User: My target is a LOG family protein from Spirulina, or possibly one domain of it.

Target sequence: MRGRVVGVMGPGAGATAADCELAGALGRAIATAGWAVLTGGRPSGVMAAVNRGAKQAGGMTIGILPGRDRTLADPNVEVVINTDLGYGRNNINVLSSDAIVACGMGLGTASEVALALKNGKAVILLGCNPKAIAFFQQYGGVQLQIAATVAEAIAQLRTLLVPSMEPLDEELDG

Starting design, a 69-residue minibinder: DDDFDFDKAFKKFADFFFDDKDYLDDFDDFDDFDGLDNEEKGKFFFYQIFEILKDDGNEEEFEERFLKN

Co-folded model of the target and the binder:
Amino acid sequence: MRGRVVGVMGPGAGATAADCELAGALGRAIATAGWAVLTGGRPSGVMAAVNRGAKQAGGMTIGILPGRDRTLADPNVEVVINTDLGYGRNNINVLSSDAIVACGMGLGTASEVALALKNGKAVILLGCNPKAIAFFQQYGGVQLQIAATVAEAIAQLRTLLVPSMEPLDEELDG
Amino acid sequence: DDDFDFDKAFKKFADFFFDDKDYLDDFDDFDDFDGLDNEEKGKFFFYQIFEILKDDGNEEEFEERFLKN
């Protein structure tokens, strides 16, 4: 069975202390659930906080970086993937995630949420301001869920990430 | 003509979001785009959001929310 990957998005330099605290708790909870954390991999804001939280709980952390230099990755990222795609690497983040949590909000995060929704990915808005929630509820359809707490986000992720079947052999053969 | 007026939509969008300057500080990836100020970065990401949502057939709802309200 393939391990589950939770993509985490959120503000970088603009992240509040509350955003980072929430992201750290989210990272610990994702790791405790046995899932990997995937981010943009930079040592900034929500990305740094969620990777630190996941690492503290012994979880797998994956970073998809915009450039060519792996030494720019957050130190808590265990698997560094360079892309040299800049902002375009966000499509890799979205497609590689089984579900996505946006922790906090900014315009860069908003564009990544929009990209996730366009690609049919489930998105959980965690700790987002009311304006961001209202905006995405108008456009997000049934793929969008709202969580006020990490416990709620994890409960939603458990529903979204239920193993499909005990055997998956037919889908793997193609 | 049914051309979408990006500047009008961005102004409504900015009025909706930009009372919190921290949204613009989320543009770390823009360090590779020299010469852009924060308003220009905001317009760039707004246009990306609009193009993504428009392709899902939401153009009329998007216009109604941000051009009429």

What is the site like?

Advisor: The target offers a largely nonpolar surface around L107, A110, A114, F135 and Y139, along with Y87, a glycine-rich loop from P11 to G14, and the positively charged R42, R89, K118 and K131. All structures and outcomes here are computed, with nothing measured in an assay.

User: Would ordering F45M/N58H/R65Q give me a better binder?

Advisor: Yes, a better one is predicted. In the binder's second helix, flexible M45 keeps phenylalanine's contacts with target Y87, G108 and S111 and adds L107. In the third, H58 still meets target Y139, and Q65 hydrogen-bonds to target Q138, which arginine only grazed. No mutation can be credited alone, and all three carry forward.

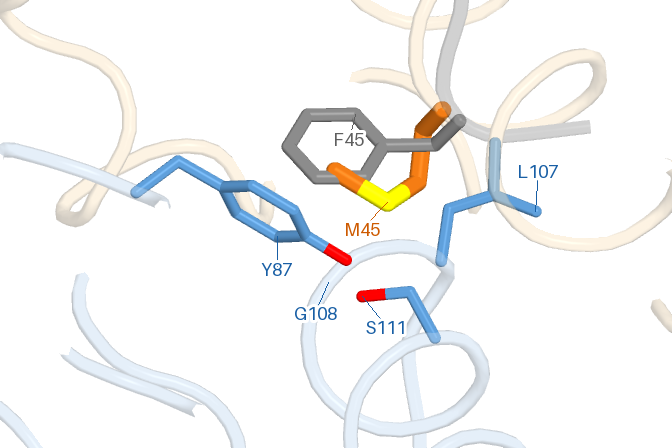
F45M beside target Y87, L107, G108 and S111, with the old side chain gray, the new one orange and target residues blue. Here and below, any dashes link polar atoms that lie close in one sampled model; the discussion ignores those that don't recur across predictions.

User: Would F13T/D15E/F30R/E61N be preferred over the best design so far?

Advisor: No, it is predicted to bind worse, and the model cannot place it reliably. Binder F13 lies against target L107 and F135, and F30 against Y87 and G108, while D15 and E61 are marginal. Trading those rings for polar side chains plausibly costs nonpolar contact.

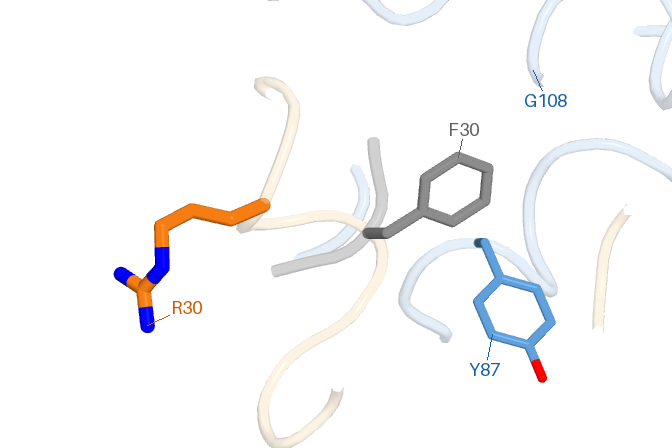
F30R near target Y87 and G108.

User: Is D25K stronger or weaker?

Advisor: Neither; predicted binding is about equal. This binder loop residue goes from brushing target A13 and G14 to resting against G14. Its charge seems to matter little, and the design stays unchanged.

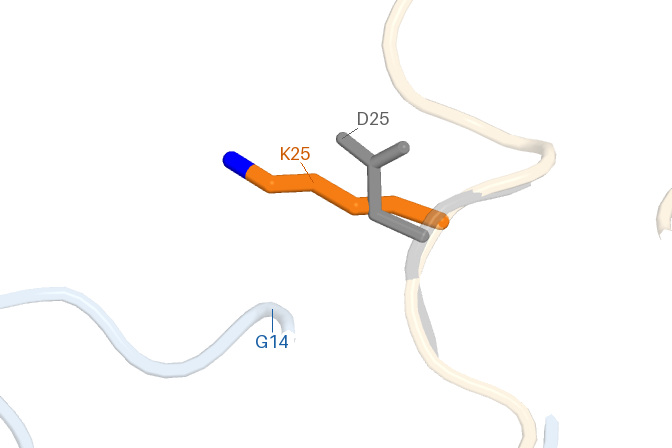
D25K beside target G14.

User: Does F13M/D26L/I52L/L53Y tend to improve or spoil binding?

Advisor: It is predicted to spoil it badly, leaving no trustworthy pose. Binder D26 hydrogen-bonds to target T109 and the G12 backbone, which a leucine side chain cannot do. The other mutations reshape nonpolar contacts: binder F13 with target L107 and F135, I52 with A114, L115 and K118, and L53 with F135 and Y139. Any could contribute.

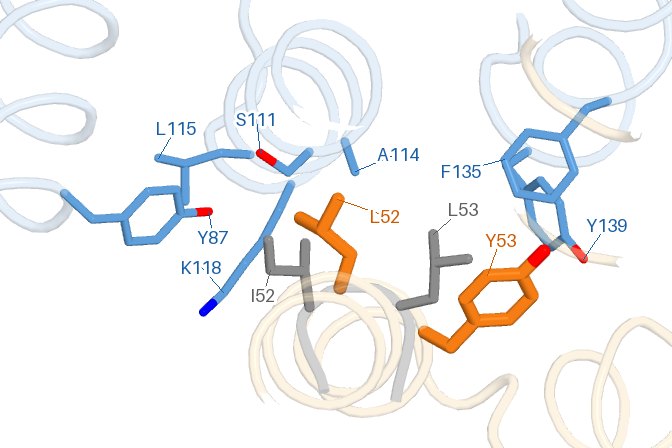
I52L and L53Y, with the mutant laid onto the earlier pose, near target A114, L115, K118, F135 and Y139.

User: With F27L/D28T/F62M, would the binder hold on more firmly?

Advisor: No, about as firmly as before in the prediction. Binder L27 still covers target L107, T28 stays by target A13 and adds a backbone hydrogen bond to R42, and position 62 shifts from target F135 to Y139. Contacts are mostly kept or traded, and the mutant is not adopted.

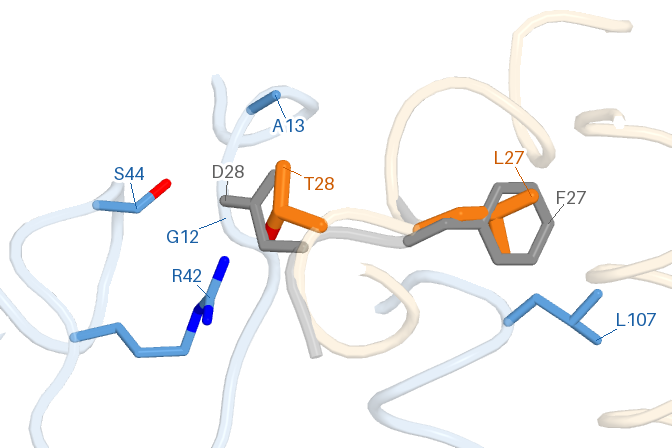
D28T and F27L near target A13, R42 and L107.

User: Would D28E alone give me a better binder?

Advisor: No, a predicted equivalent, so it is set aside. Aspartate touches target A13, while the longer glutamate reaches G12 and R42 and hydrogen-bonds to S44 and the A13 backbone. Binder D31 loses its salt bridge to target R42, which may offset the gain.

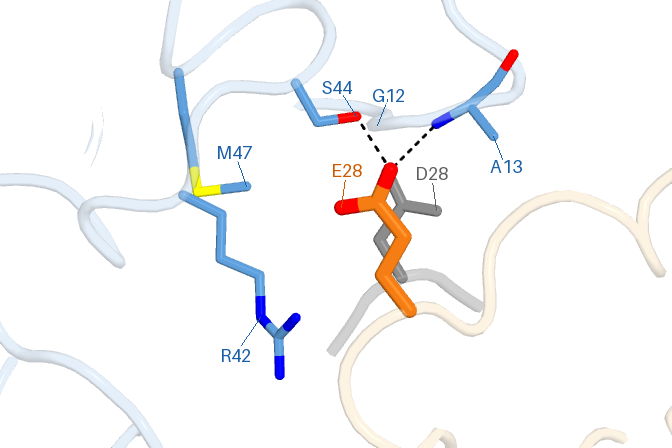
D28E among target G12, A13, R42 and S44.

User: Would F16S/F17W/D25M/D26V be preferred?

Advisor: No, the best design so far is predicted to bind far better, and the mutant's placement is uncertain. Binder F16 touches target F135, and F17 nestles among M105, A110, A132, F135 and F136, where tryptophan may be too bulky. Binder D25 is peripheral, but D26 again gives up its hydrogen-bonding side chain, a shared suspect in both large drops.

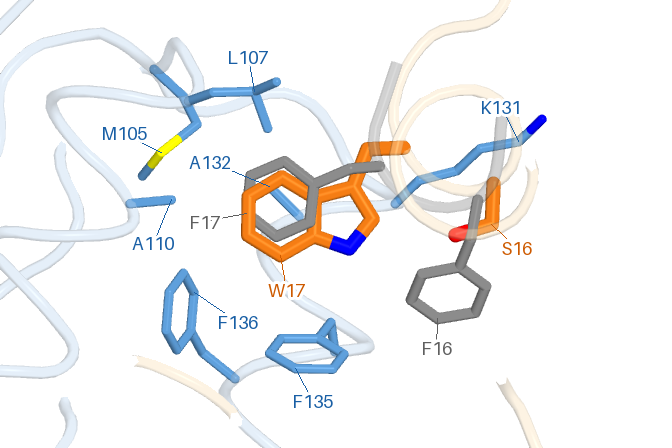
F17W and F16S near target M105, A110, A132, F135 and F136.

User: Stronger or weaker for F16T/D32E/M45F/L53F?

Advisor: Stronger, by prediction, and these carry forward. Binder F53 keeps leucine's contacts with target F135 and Y139 and extends to A114, so the larger ring may fill this surface better. Binder T16 gives up target F135, E32 retains the hydrogen bond to the target's Y87 backbone, and the restored F45 lies against Y87, L107 and G108. Binder F44 also gains contact with target Y87. The credit cannot be divided.

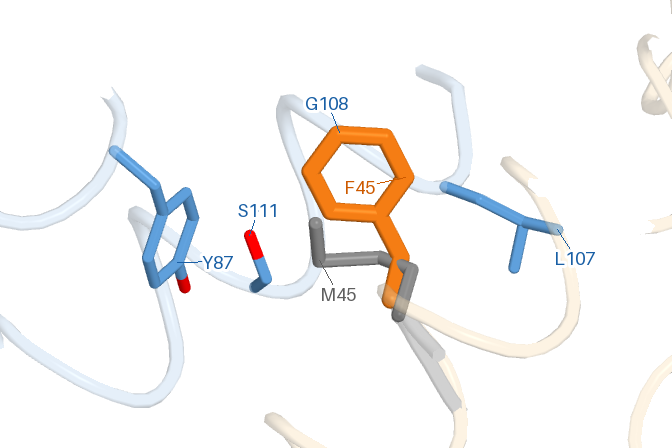
M45F beside target Y87, L107, G108 and S111.

User: Does F44K improve or spoil binding?

Advisor: It tends to spoil it in the model, so F44 stays. The binder's second-helix phenylalanine rests against target Y87, whereas lysine finds no lasting partner. Since this is a lone mutation, it suggests that covering that tyrosine matters.

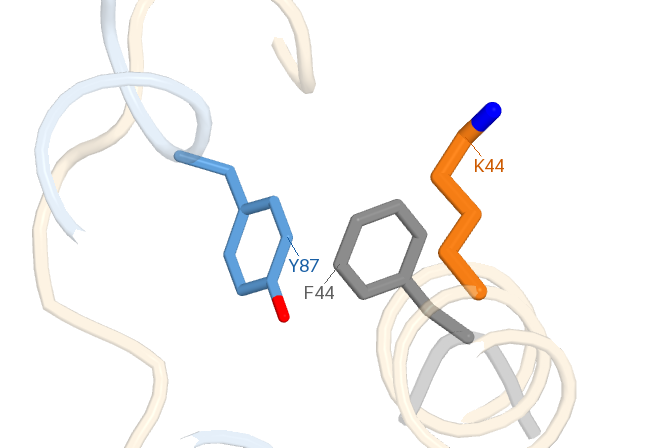
F44K near target Y87.

User: Would D29P hold on more firmly?

Advisor: No, less firmly, the model predicts. The backbone of binder D29 hydrogen-bonds to target R42, which proline only skims, and neighboring binder F30 loses contact with target Y87. Proline restricts the backbone and lacks an amide hydrogen, so it may distort this loop.

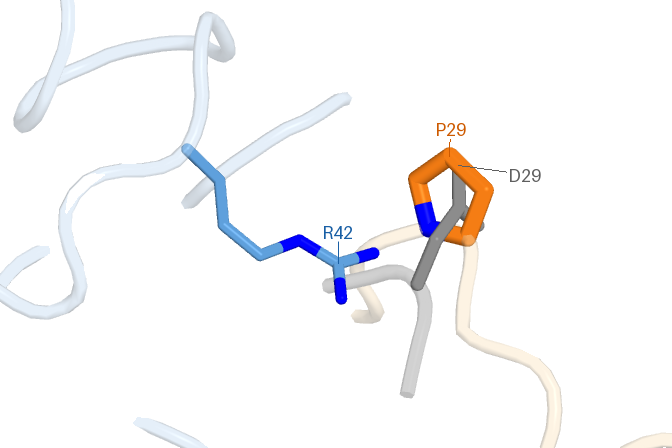
D29P beside target R42.

User: Would ordering D28S/I52V/D55V give me a better binder?

Advisor: No, a far worse one is predicted. Binder V55 cannot make aspartate's salt bridge to target K118, and the shorter V52 keeps target A114 and K118 but loses L115. Binder position 28 loses only faint contacts, so the weakened grip around target K118 is the likelier cause.

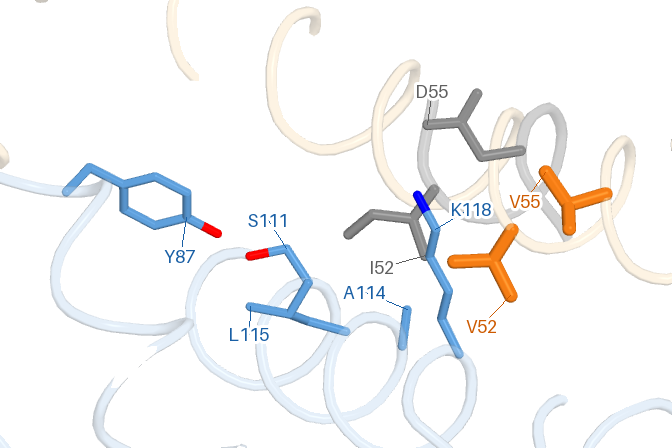
I52V and D55V near target A114, L115 and K118.

User: Would D25K/F30Y be preferred?

Advisor: Yes, it is predicted to bind better, and both carry forward. Binder Y30 keeps the ring's contacts with target P66, G86 and Y87, and its hydroxyl allows new hydrogen bonds to R89 and N90. Binder K25 has no persistent contact, and D25K alone was neutral in an earlier design, so tyrosine probably supplies the gain.

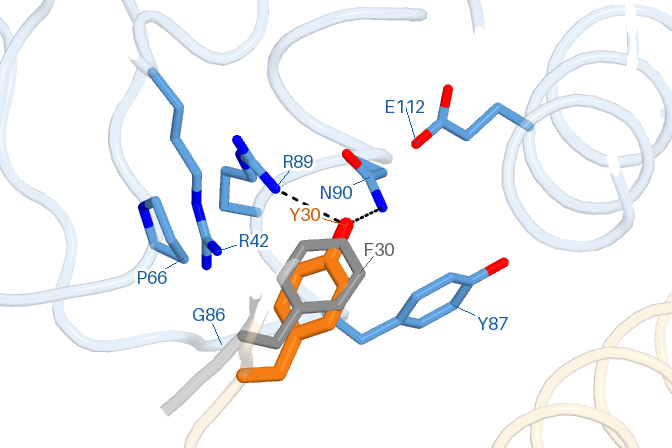
F30Y among target P66, G86, Y87, R89 and N90.

User: Is D2S stronger or weaker?

Advisor: About equal in the prediction, so D2 stays. Neither residue at the binder's N-terminal end engages the target consistently.

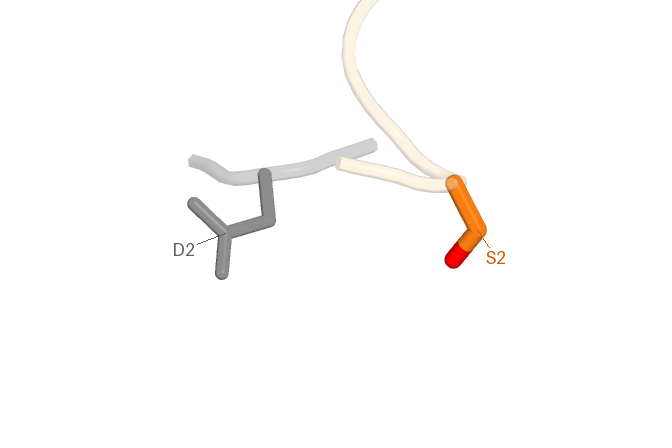
D2S, with the old binder laid onto the new pose and no target residue close enough to draw.

User: Does L67F improve or spoil binding?

Advisor: It is predicted to improve it, and is kept. Neither side chain at this third-helix position makes lasting contact, although binder F62 now meets target Y139. The effect may be indirect; the contacts do not really explain it.

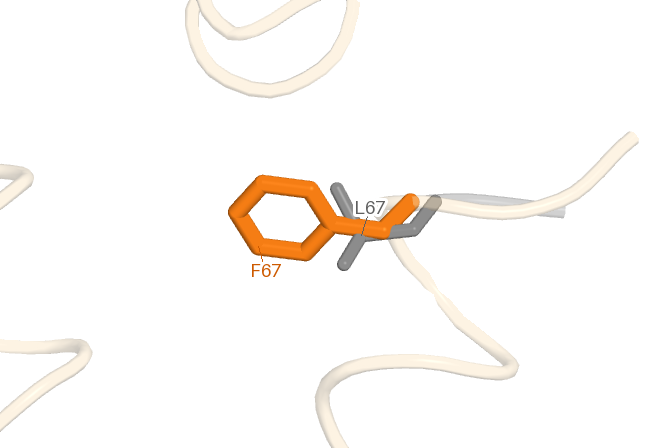
L67F, with no target residue close enough to draw.

User: With F17L/D22S/D28E/F45M, would the binder hold on more firmly?

Advisor: Yes, more firmly in the prediction, and all are kept. Binder L17 retains only target F135 from phenylalanine's broad contacts, but binder T16, F18 and Y23 pick up target F135, M105 and L107, respectively. Binder E28 swaps hydrogen bonds to target A13 and S44 for a salt bridge to R89, though near the like-charged E112. Binder M45 keeps target Y87 and L107, and position 22 stays out of contact. The gain may come from the interface resettling, with no mutation singled out.

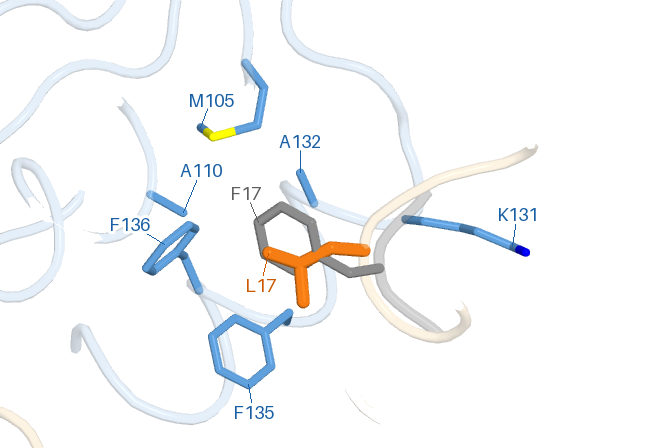
F17L near target M105, A110, A132, F135 and F136.

User: Would T16S/Y23F/D55Q/Q65H give me a better binder?

Advisor: No, a worse one is predicted. Binder Q55 reduces the salt bridge with target K118 to a hydrogen bond, and H65 keeps its bond to target Y139 but loses Q138. Binder S16, lacking threonine's methyl, only grazes target F135, while F23 still covers L107. Several small losses may add up.

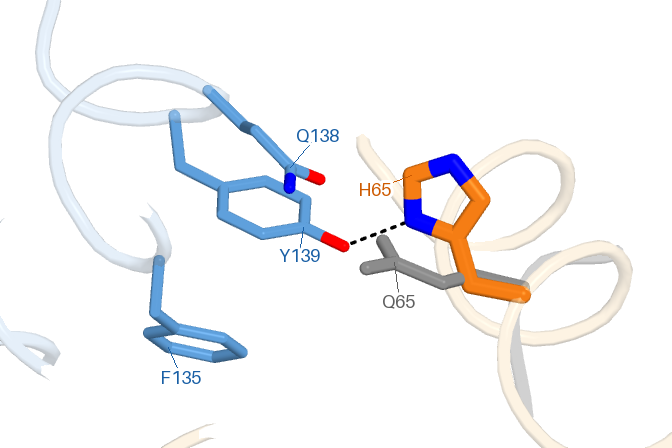
Q65H beside target F135, Q138 and Y139.

User: Which design is best overall?

Advisor: The one completed by F17L/D22S/D28E/F45M. It is predicted to bind far better than the start, with a confidently modelled interface.

Final sequence: DDDFDFDKAFKKFADTLFDDKSYLKDFEDYDEFDGLDNEEKGKFMFYQIFEIFKDDGHEEEFEEQFFKN

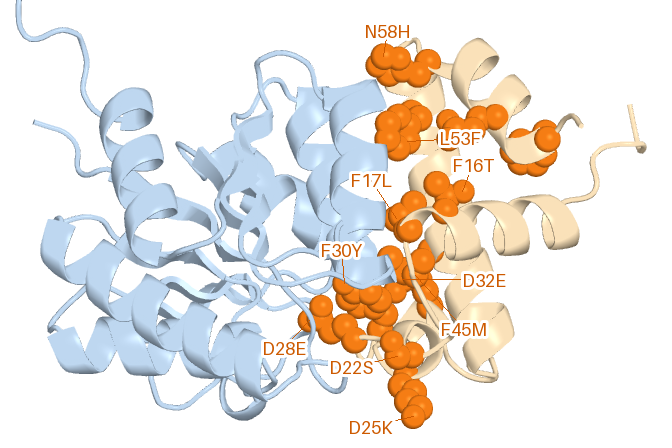
The final complex, with the target pale blue, the binder pale orange and side chains that differ from the start as orange spheres.

User: What does this target want from a binder?

Advisor: The predictions favor broad nonpolar coverage edged by polar contacts. Binder F13, L17, F53 and F66 cover target F135, F18 and F27 meet L107, and I52 fits against A114 and L115. Around target Y87, they favor an aromatic at binder 44, methionine or phenylalanine at 45, and tyrosine at 30, which also hydrogen-bonds to target R89 and N90.

At the edges, they favor aspartate at binder 26 for the target's glycine-rich loop, aspartate at 55 for target K118, and glutamine at 65 for target Q138 and Y139. Binder 2, 25 and 28 appear more forgiving.

They disfavor lysine at binder 44 and proline at 29, each tested alone. Replacing binder F13, D26, I52 or D55 also looks risky, though that evidence comes only from combined mutations.